Mutating a minibinder against a NadR/Ttd14 AAA domain protein

A surface that mixes greasy side chains with charges of both signs poses an awkward chemical problem. A binder has to cover the nonpolar parts while leaving each polar group with either a partner or access to water. The site considered here, on the NadR/Ttd14 AAA domain-containing protein from Idiomarina xiamenensis, presented such a surface.

The target sequence was: MNNTLIVVSGGPGAGKTTLIEALAASGYATQPEIARALIEQQLQQEGDALPWRNRLAFRDAMLTQEIARYQQLDGQALCFIDRSVIDVAAYSALVNLPNSQQLIHACQHYRYNPTAFLLPPWRAIYQQDHARKQDFAEAERTYLQLQQSYAEYGYRTIAVPPAPVARRVEFVLSQLNQLTAS

The starting design, a helical minibinder of 68 residues, was: MSEDSEERDIKLIKKIFKNPEEVINLSDEEIEKIIRDFAKQHGDDLYQEDFVDVLTKRAKRVKKKLKQ

A model of the two together, with the target as the first chain:
């Protein structure tokens, strides 16, 4: 159990990177998502662990990297972490891959703070044109799957309201203060 | 940036764009849209922005190089 790792997750169009960067600018420890580094590594190595080459291999590589990140951060001070092992389970559900025993075990064993922050997509961003409206439905489905996957493994999720990033930071920190005041 | 990195970028772009020279005539927004459509064909909404960001940066590098 690592109660100091606070997960921040969300689908496309949710402002997750902006929020993580704002938390870092406010002086909090943060850990960025690791998928971009994995994708770059696979492209450089001409590896197969990419969704357009081998979706299962990509899922398993993401799981390995998320476990390694968790283990490096175990025992650290408070840190906002962009995505988690649970996100790998959400990905599996979204792309209809069967859960492996390794994935299930990792989701049960590598525990973050019991409260996770999830960012819903912003409807206003997607209402600019017709193609964007279809993208919103997909982003909403991704958000709902994240909610389901985190709940399945016993996390309490808090939706971070769509708002300017400064207000989102204030919201997240106010929620943390309520948890620590208990 | 090495010639090996450039060759890998061109090889990747050929998988997405049938003719790599096509990217010269596209705006950055058009390149991103084509790459986003490619990413959607593989059904990954969760990590989609990560794929789009990586692939778009590589396509823009190829576009810049081919204009030289």
């Amino acid at each position: 159990m690592n109660n100091t790792l606070i997960v921040v997750s969300g689908g496309p169009g949710a402002g997750k990177t902006t929020l993580i960067e704002a938390l870092a600018a406010s002086g909090y420890a943060t850990q960025p998502e690791i998928a971009r580094a994995l994708i770059e590594q696979q492209l450089q190595q001409e590896g197969d662990a990419l969704p357009w080459r081998n979706r299962l291999a990509f899922r398993d590589a993401m799981l390995t990297q998320e476990i390694a990140r968790y283990q490096q951060l175990d025992g650290q001070a408070l840190c906002f972490i962009d995505r988690s092992v649970i996100d790998v389970a959400a990905y599996s559900a979204l792309v209809n891959l069967p859960n492996s025993q390794q994935l299930i075990h990792a989701c049960q064993h590598y525990r973050y703070n019991p409260t996770a922050f999830l960012l819903p997509p912003w409807r206003a961003i997607y209402q600019q044109d017709h193609a964007r409206k279809q993208d919103f439905a997909e982003a909403e489905r991704t958000y709902l799957q994240l909610q389901q996957s985190y709940a399945e493994y016993g996390y309490r999720t808090i939706a971070v309201p769509p708002a300017p990033v400064a207000r989102r930071v204030e919201f997240v920190l106010s929620q943390l203060n309520q948890l620590t005041a208990s | 940036m090495s010639e090996d990195s450039e060759e890998r970028d061109i090889k990747l772009i050929k998988k997405i764009f049938k003719n790599p020279e096509e990217v010269i005539n596209l705006s950055d927004e058009e390149i991103e849209k084509i790459i986003r459509d490619f990413a959607k064909q593989h059904g990954d909404d969760l990590y989609q922005e990560d794929f789009v960001d990586v692939l778009t940066k590589r396509a823009k590098r190829v576009k810049k190089k081919l204009k030289q």

Every structure and binding outcome described here was computed rather than measured. A script chose the mutations, and each mutant was made from and compared with the best design so far, called the incumbent.

Predicted binding after L12A remained comparable to that of the starting design. Leu12, in the binder's first helix, rested against the target's Leu43, and the smaller alanine still reached it. Elsewhere, the binder's Asp45 gained contact with the target's Pro12 and Glu138. The full leucine side chain appeared dispensable, but a tie did not displace the incumbent.

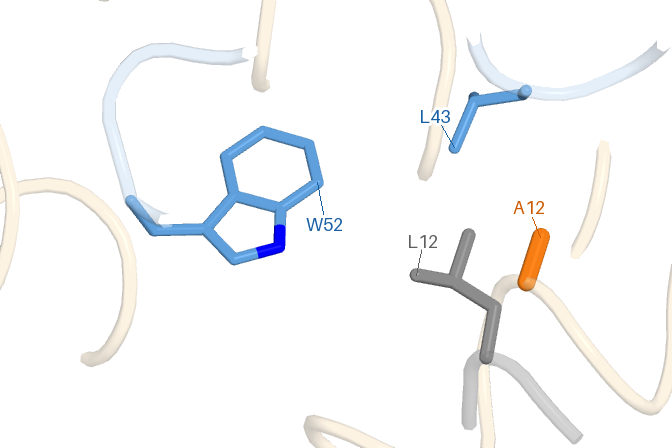
L12A is shown near the target's Leu43 and Trp52, with the old side chain in gray, the new one in orange and target residues in blue. Dashes in these pictures mark polar contacts in a single prediction; only those that persist from model to model count as bonds in the text.

With D44E, the binder was expected to hold the target about as strongly as before. Asp44, in the binder loop preceding the fourth helix, only grazed the target's Pro51, Tyr91 and Val95. Glutamate, with the same charge and an extra methylene, settled against Pro51. That contact evidently added little, and aspartate stayed.

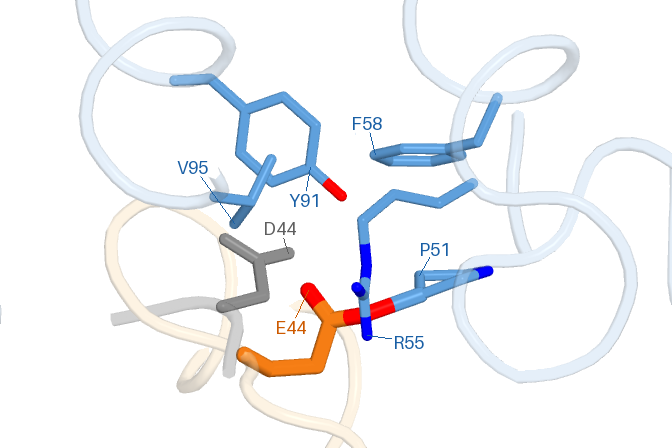
D44E is shown with the target's Pro51, Arg55, Phe58, Tyr91 and Val95.

Introduced into the incumbent, L12E produced no net change in modelled binding. Glutamate preserved the contact with the target's Leu43 while adding a hydrogen bond to its Trp52 and a salt bridge to its Arg53. The cost of stripping water from a carboxylate may have cancelled the value of those bonds. Leucine was retained.

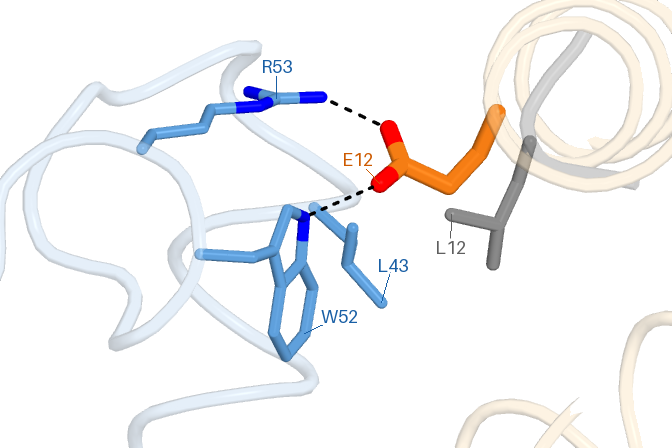
L12E is shown beside the target's Leu43, Trp52 and Arg53.

When V54L was tried, binding dropped sharply in the model. Val54, in the binder's fourth helix, fitted against the target's Arg36, Ile39 and Glu40. Leucine lost Ile39, and the binder's Leu55 and Arg58 came away from the target's Trp52 and Leu43, respectively. Although the binder's Asp50 gained contacts, the pattern suggested that the larger side chain had unseated the helix. The mutant was discarded.

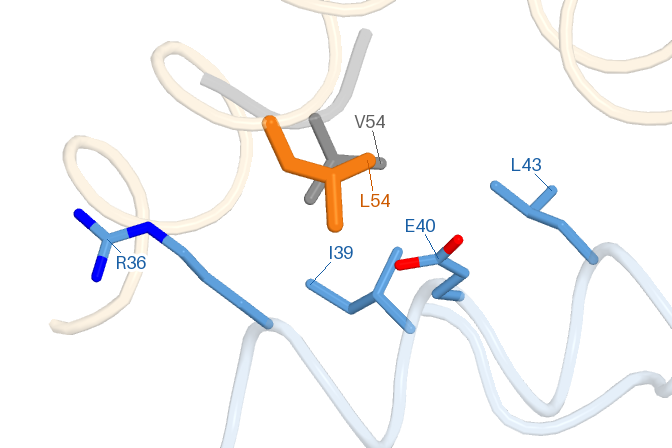
V54L is shown among the target's Arg36, Ile39, Glu40 and Leu43.

Computed binding after D44L remained comparable. Like glutamate before it, leucine turned this loop position's glancing contacts into steady packing against the target's Pro51. Since acidic and nonpolar side chains fared alike, the position seemed to contribute little, and the incumbent stood.

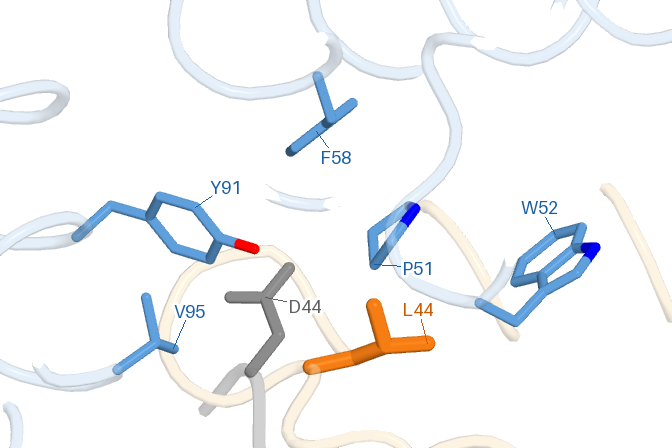
D44L is shown with the target's Pro51, Trp52, Phe58, Tyr91 and Val95.

Carrying D45E, the binder was predicted to bind about as strongly as the incumbent. Asp45, in the same binder loop, lay near the target's Glu138, another negative charge. Glutamate escaped that pairing but found no stable partner on the target. The apparent repulsion may have been mild, and the mutation was not kept.

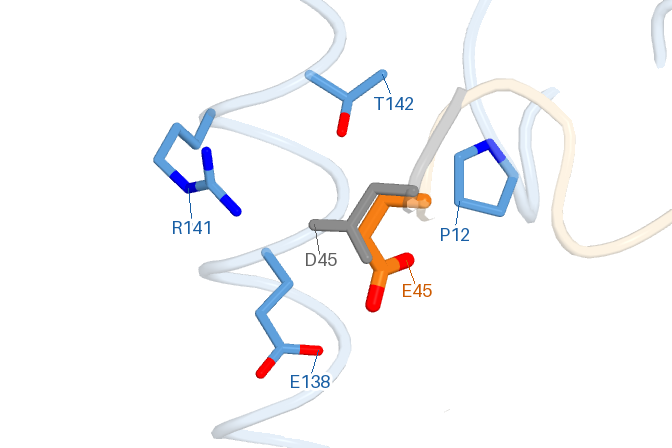
D45E is shown near the target's Pro12, Glu138, Arg141 and Thr142.

Placed in the incumbent, D45Q produced no net change in predicted binding. The neutral glutamine removed the like-charge pairing with the target's Glu138 and lay against its Leu94. Both changes looked reasonable chemically, yet they were not enough to replace the incumbent.

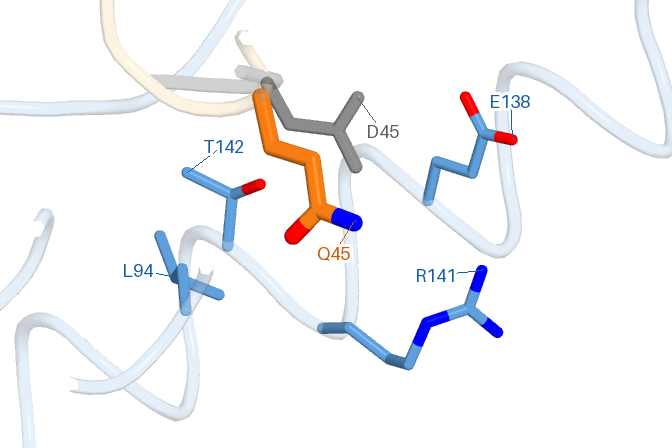
D45Q is shown with the target's Leu94, Glu138, Arg141 and Thr142.

V54F was tried, and modelled binding fell steeply. Phenylalanine kept valine's contacts with the target's Arg36 and Ile39 but exchanged Glu40 for Leu43. The binder's Asp50 shifted its contacts from the target's Ala35 and Arg36 toward Glu33 and Arg83, and the binder's Leu55 again lost the target's Trp52. Both larger residues had thus disturbed their neighbours, implying little spare room at this position. Valine stayed.

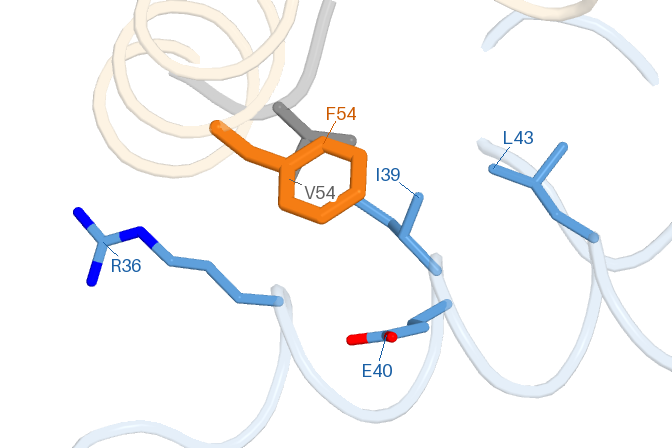
V54F is shown among the target's Arg36, Ile39, Glu40 and Leu43.

Predicted binding after D45N stayed comparable. Asparagine, nearly aspartate's shape without its charge, touched the target's Glu138 with no like-charge conflict. Neither lengthening nor neutralizing this loop residue had mattered, which suggested that its charge was not limiting. The incumbent was unchanged.

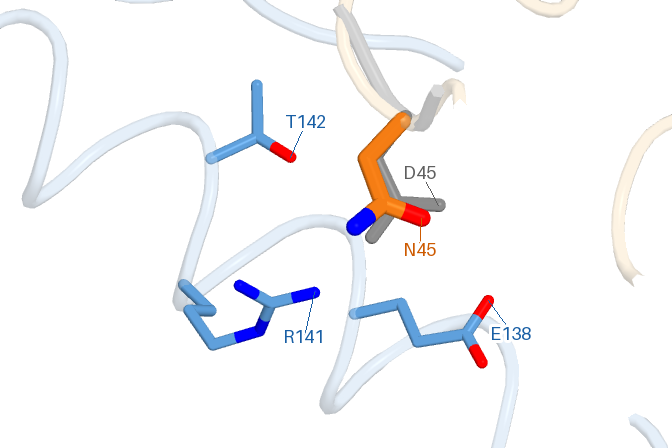
D45N is shown beside the target's Glu138, Arg141 and Thr142.

With L55F, the binder was expected to bind less strongly. Leu55, in the binder's fourth helix, leaned on the target's Trp52, and so did phenylalanine, so the contacts did not explain the loss. The rigid ring may simply have been harder to accommodate. The mutant was set aside.

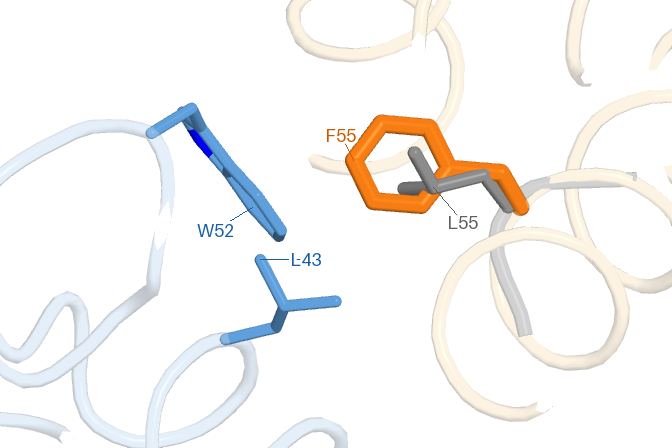
L55F is shown with the target's Leu43 and Trp52.

Introduced into the incumbent, L55I made no net difference to computed binding. Isoleucine gave up leucine's contact with the target's Trp52 and only brushed its Leu43. Read alongside the phenylalanine mutant, this suggested that avoiding bulk here mattered more than touching the tryptophan. Leucine remained in place.

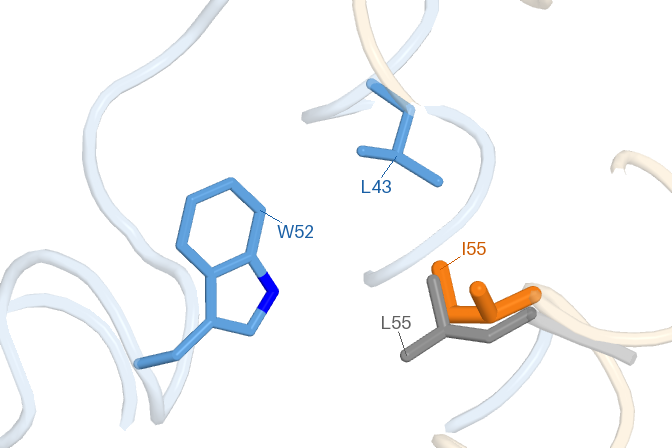
L55I is shown with the target's Leu43 and Trp52.

When L46Q was tried, binding rose in the model. Leu46, in the binder's loop, had packed among the target's Arg83, Asp87, Tyr91, Thr142 and Leu146, with a backbone hydrogen bond to Arg83. Glutamine kept that bond and traded much of the packing for a hydrogen bond to the backbone of the target's Asp87. An amide probably suited this partly polar pocket better than a hydrocarbon did.

Nearby changes may also have helped. The binder's Lys40 gained a salt bridge to the target's Glu138, while its His42 and Asp45 met the target's Pro51 and Leu94, respectively. The L46Q mutant became the incumbent.

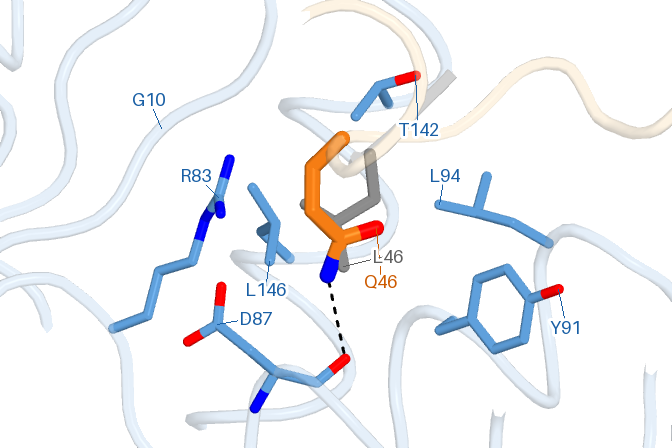
L46Q is shown among the target's Gly10, Arg83, Asp87, Tyr91, Leu94, Thr142 and Leu146.

Predicted binding after D50E remained comparable to that of the new incumbent. Asp50, in the binder's fourth helix, lay against the target's Ala35 and Arg36 and formed salt bridges with Arg36 and Arg83, close to the like-charged Glu33. Glutamate kept the Arg83 bridge, lost the one to Arg36 and touched Glu33. Added packing by the binder's Gln46 on the target's Arg83 and Tyr91 may have compensated. Aspartate was retained.

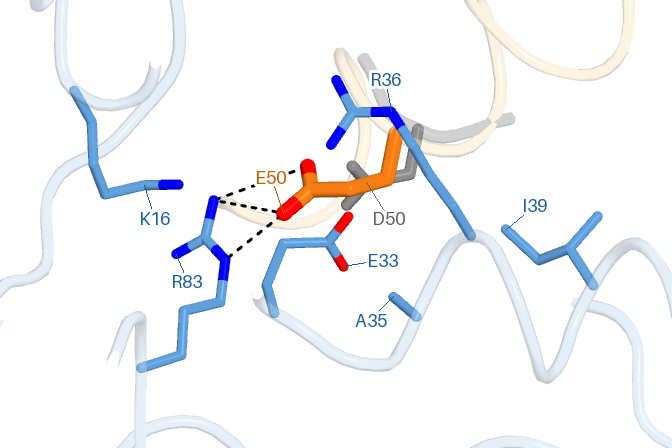
D50E is shown with the target's Lys16, Glu33, Ala35, Arg36, Ile39 and Arg83.

With K15E, the binder was predicted to bind more strongly. Lys15, in the binder's first helix, rested on the target's Trp52, and in the starting design it had sat near the target's positively charged Arg53. Glutamate made a hydrogen bond to Trp52 and a salt bridge to Arg53, although the binder's Asp53 lost its packing against the target's Arg36.

L12E had found the same partners without benefit. The difference may be that K15E also removed a positive charge from the arginine's neighbourhood and left the binder's Leu12 intact. It was carried forward with L46Q.

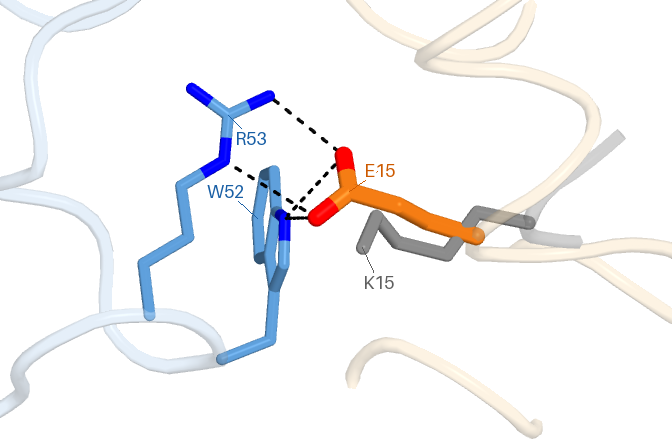
K15E is shown beside the target's Trp52 and Arg53.

Introduced into that incumbent, Y47I produced a loss in modelled binding. Tyr47, in the binder's fourth helix, spanned the target's Ala35, Phe58, Met62, Arg83 and Tyr91, whereas isoleucine reached only Phe58. The binder's Asp44 gained contacts with the target's Pro51 and Tyr91, but its Lys40 lost the bridge to the target's Glu138. The shorter, branched side chain probably left the pocket underfilled, and tyrosine stayed.

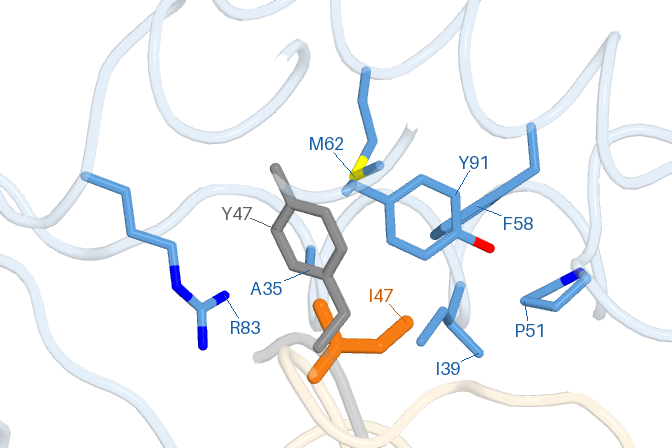
Y47I is shown among the target's Ala35, Ile39, Pro51, Phe58, Met62, Arg83 and Tyr91.

The best design overall combined L46Q and K15E. It was predicted to bind better than the starting design, and its interface was modelled with confidence.

Its sequence was: MSEDSEERDIKLIKEIFKNPEEVINLSDEEIEKIIRDFAKQHGDDQYQEDFVDVLTKRAKRVKKKLKQ

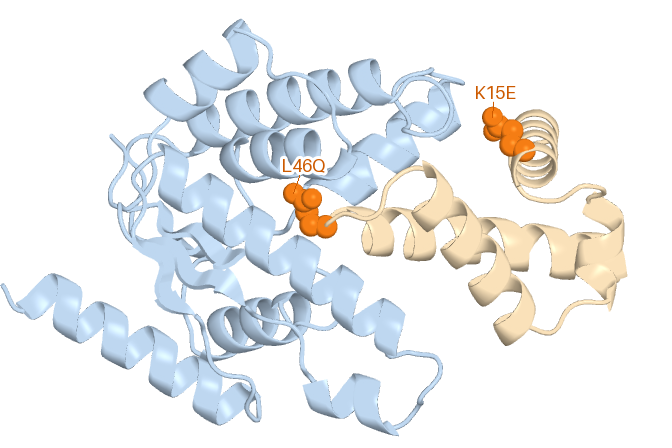
The whole final complex is shown with the target in pale blue, the binder in pale orange and the side chains that differ from the start as orange spheres.

Taken together, the predictions favored an interface built on the binder's fourth helix and the loop before it. In the binder, they preferred tyrosine's large ring at position 47, compact valine at 54, and glutamine at 46, where it could bond to the target's backbone. On the first helix, they preferred glutamate at 15, facing the target's Trp52 and Arg53. Either acid served at binder position 50, and either leucine or isoleucine at 55.

The binder's Phe38, His42 and Phe51 also gathered around the target's Trp52, and its Lys11, Lys40, Asp53 and Arg58 supplied salt bridges, but none of these was tested by mutation. Binder positions 12, 44 and 45 tolerated every substitution tried without a clear gain. Above all, the predictions argued against extra bulk at position 54, and also against phenylalanine at 55 and against trading the ring at 47 for a smaller, branched side chain.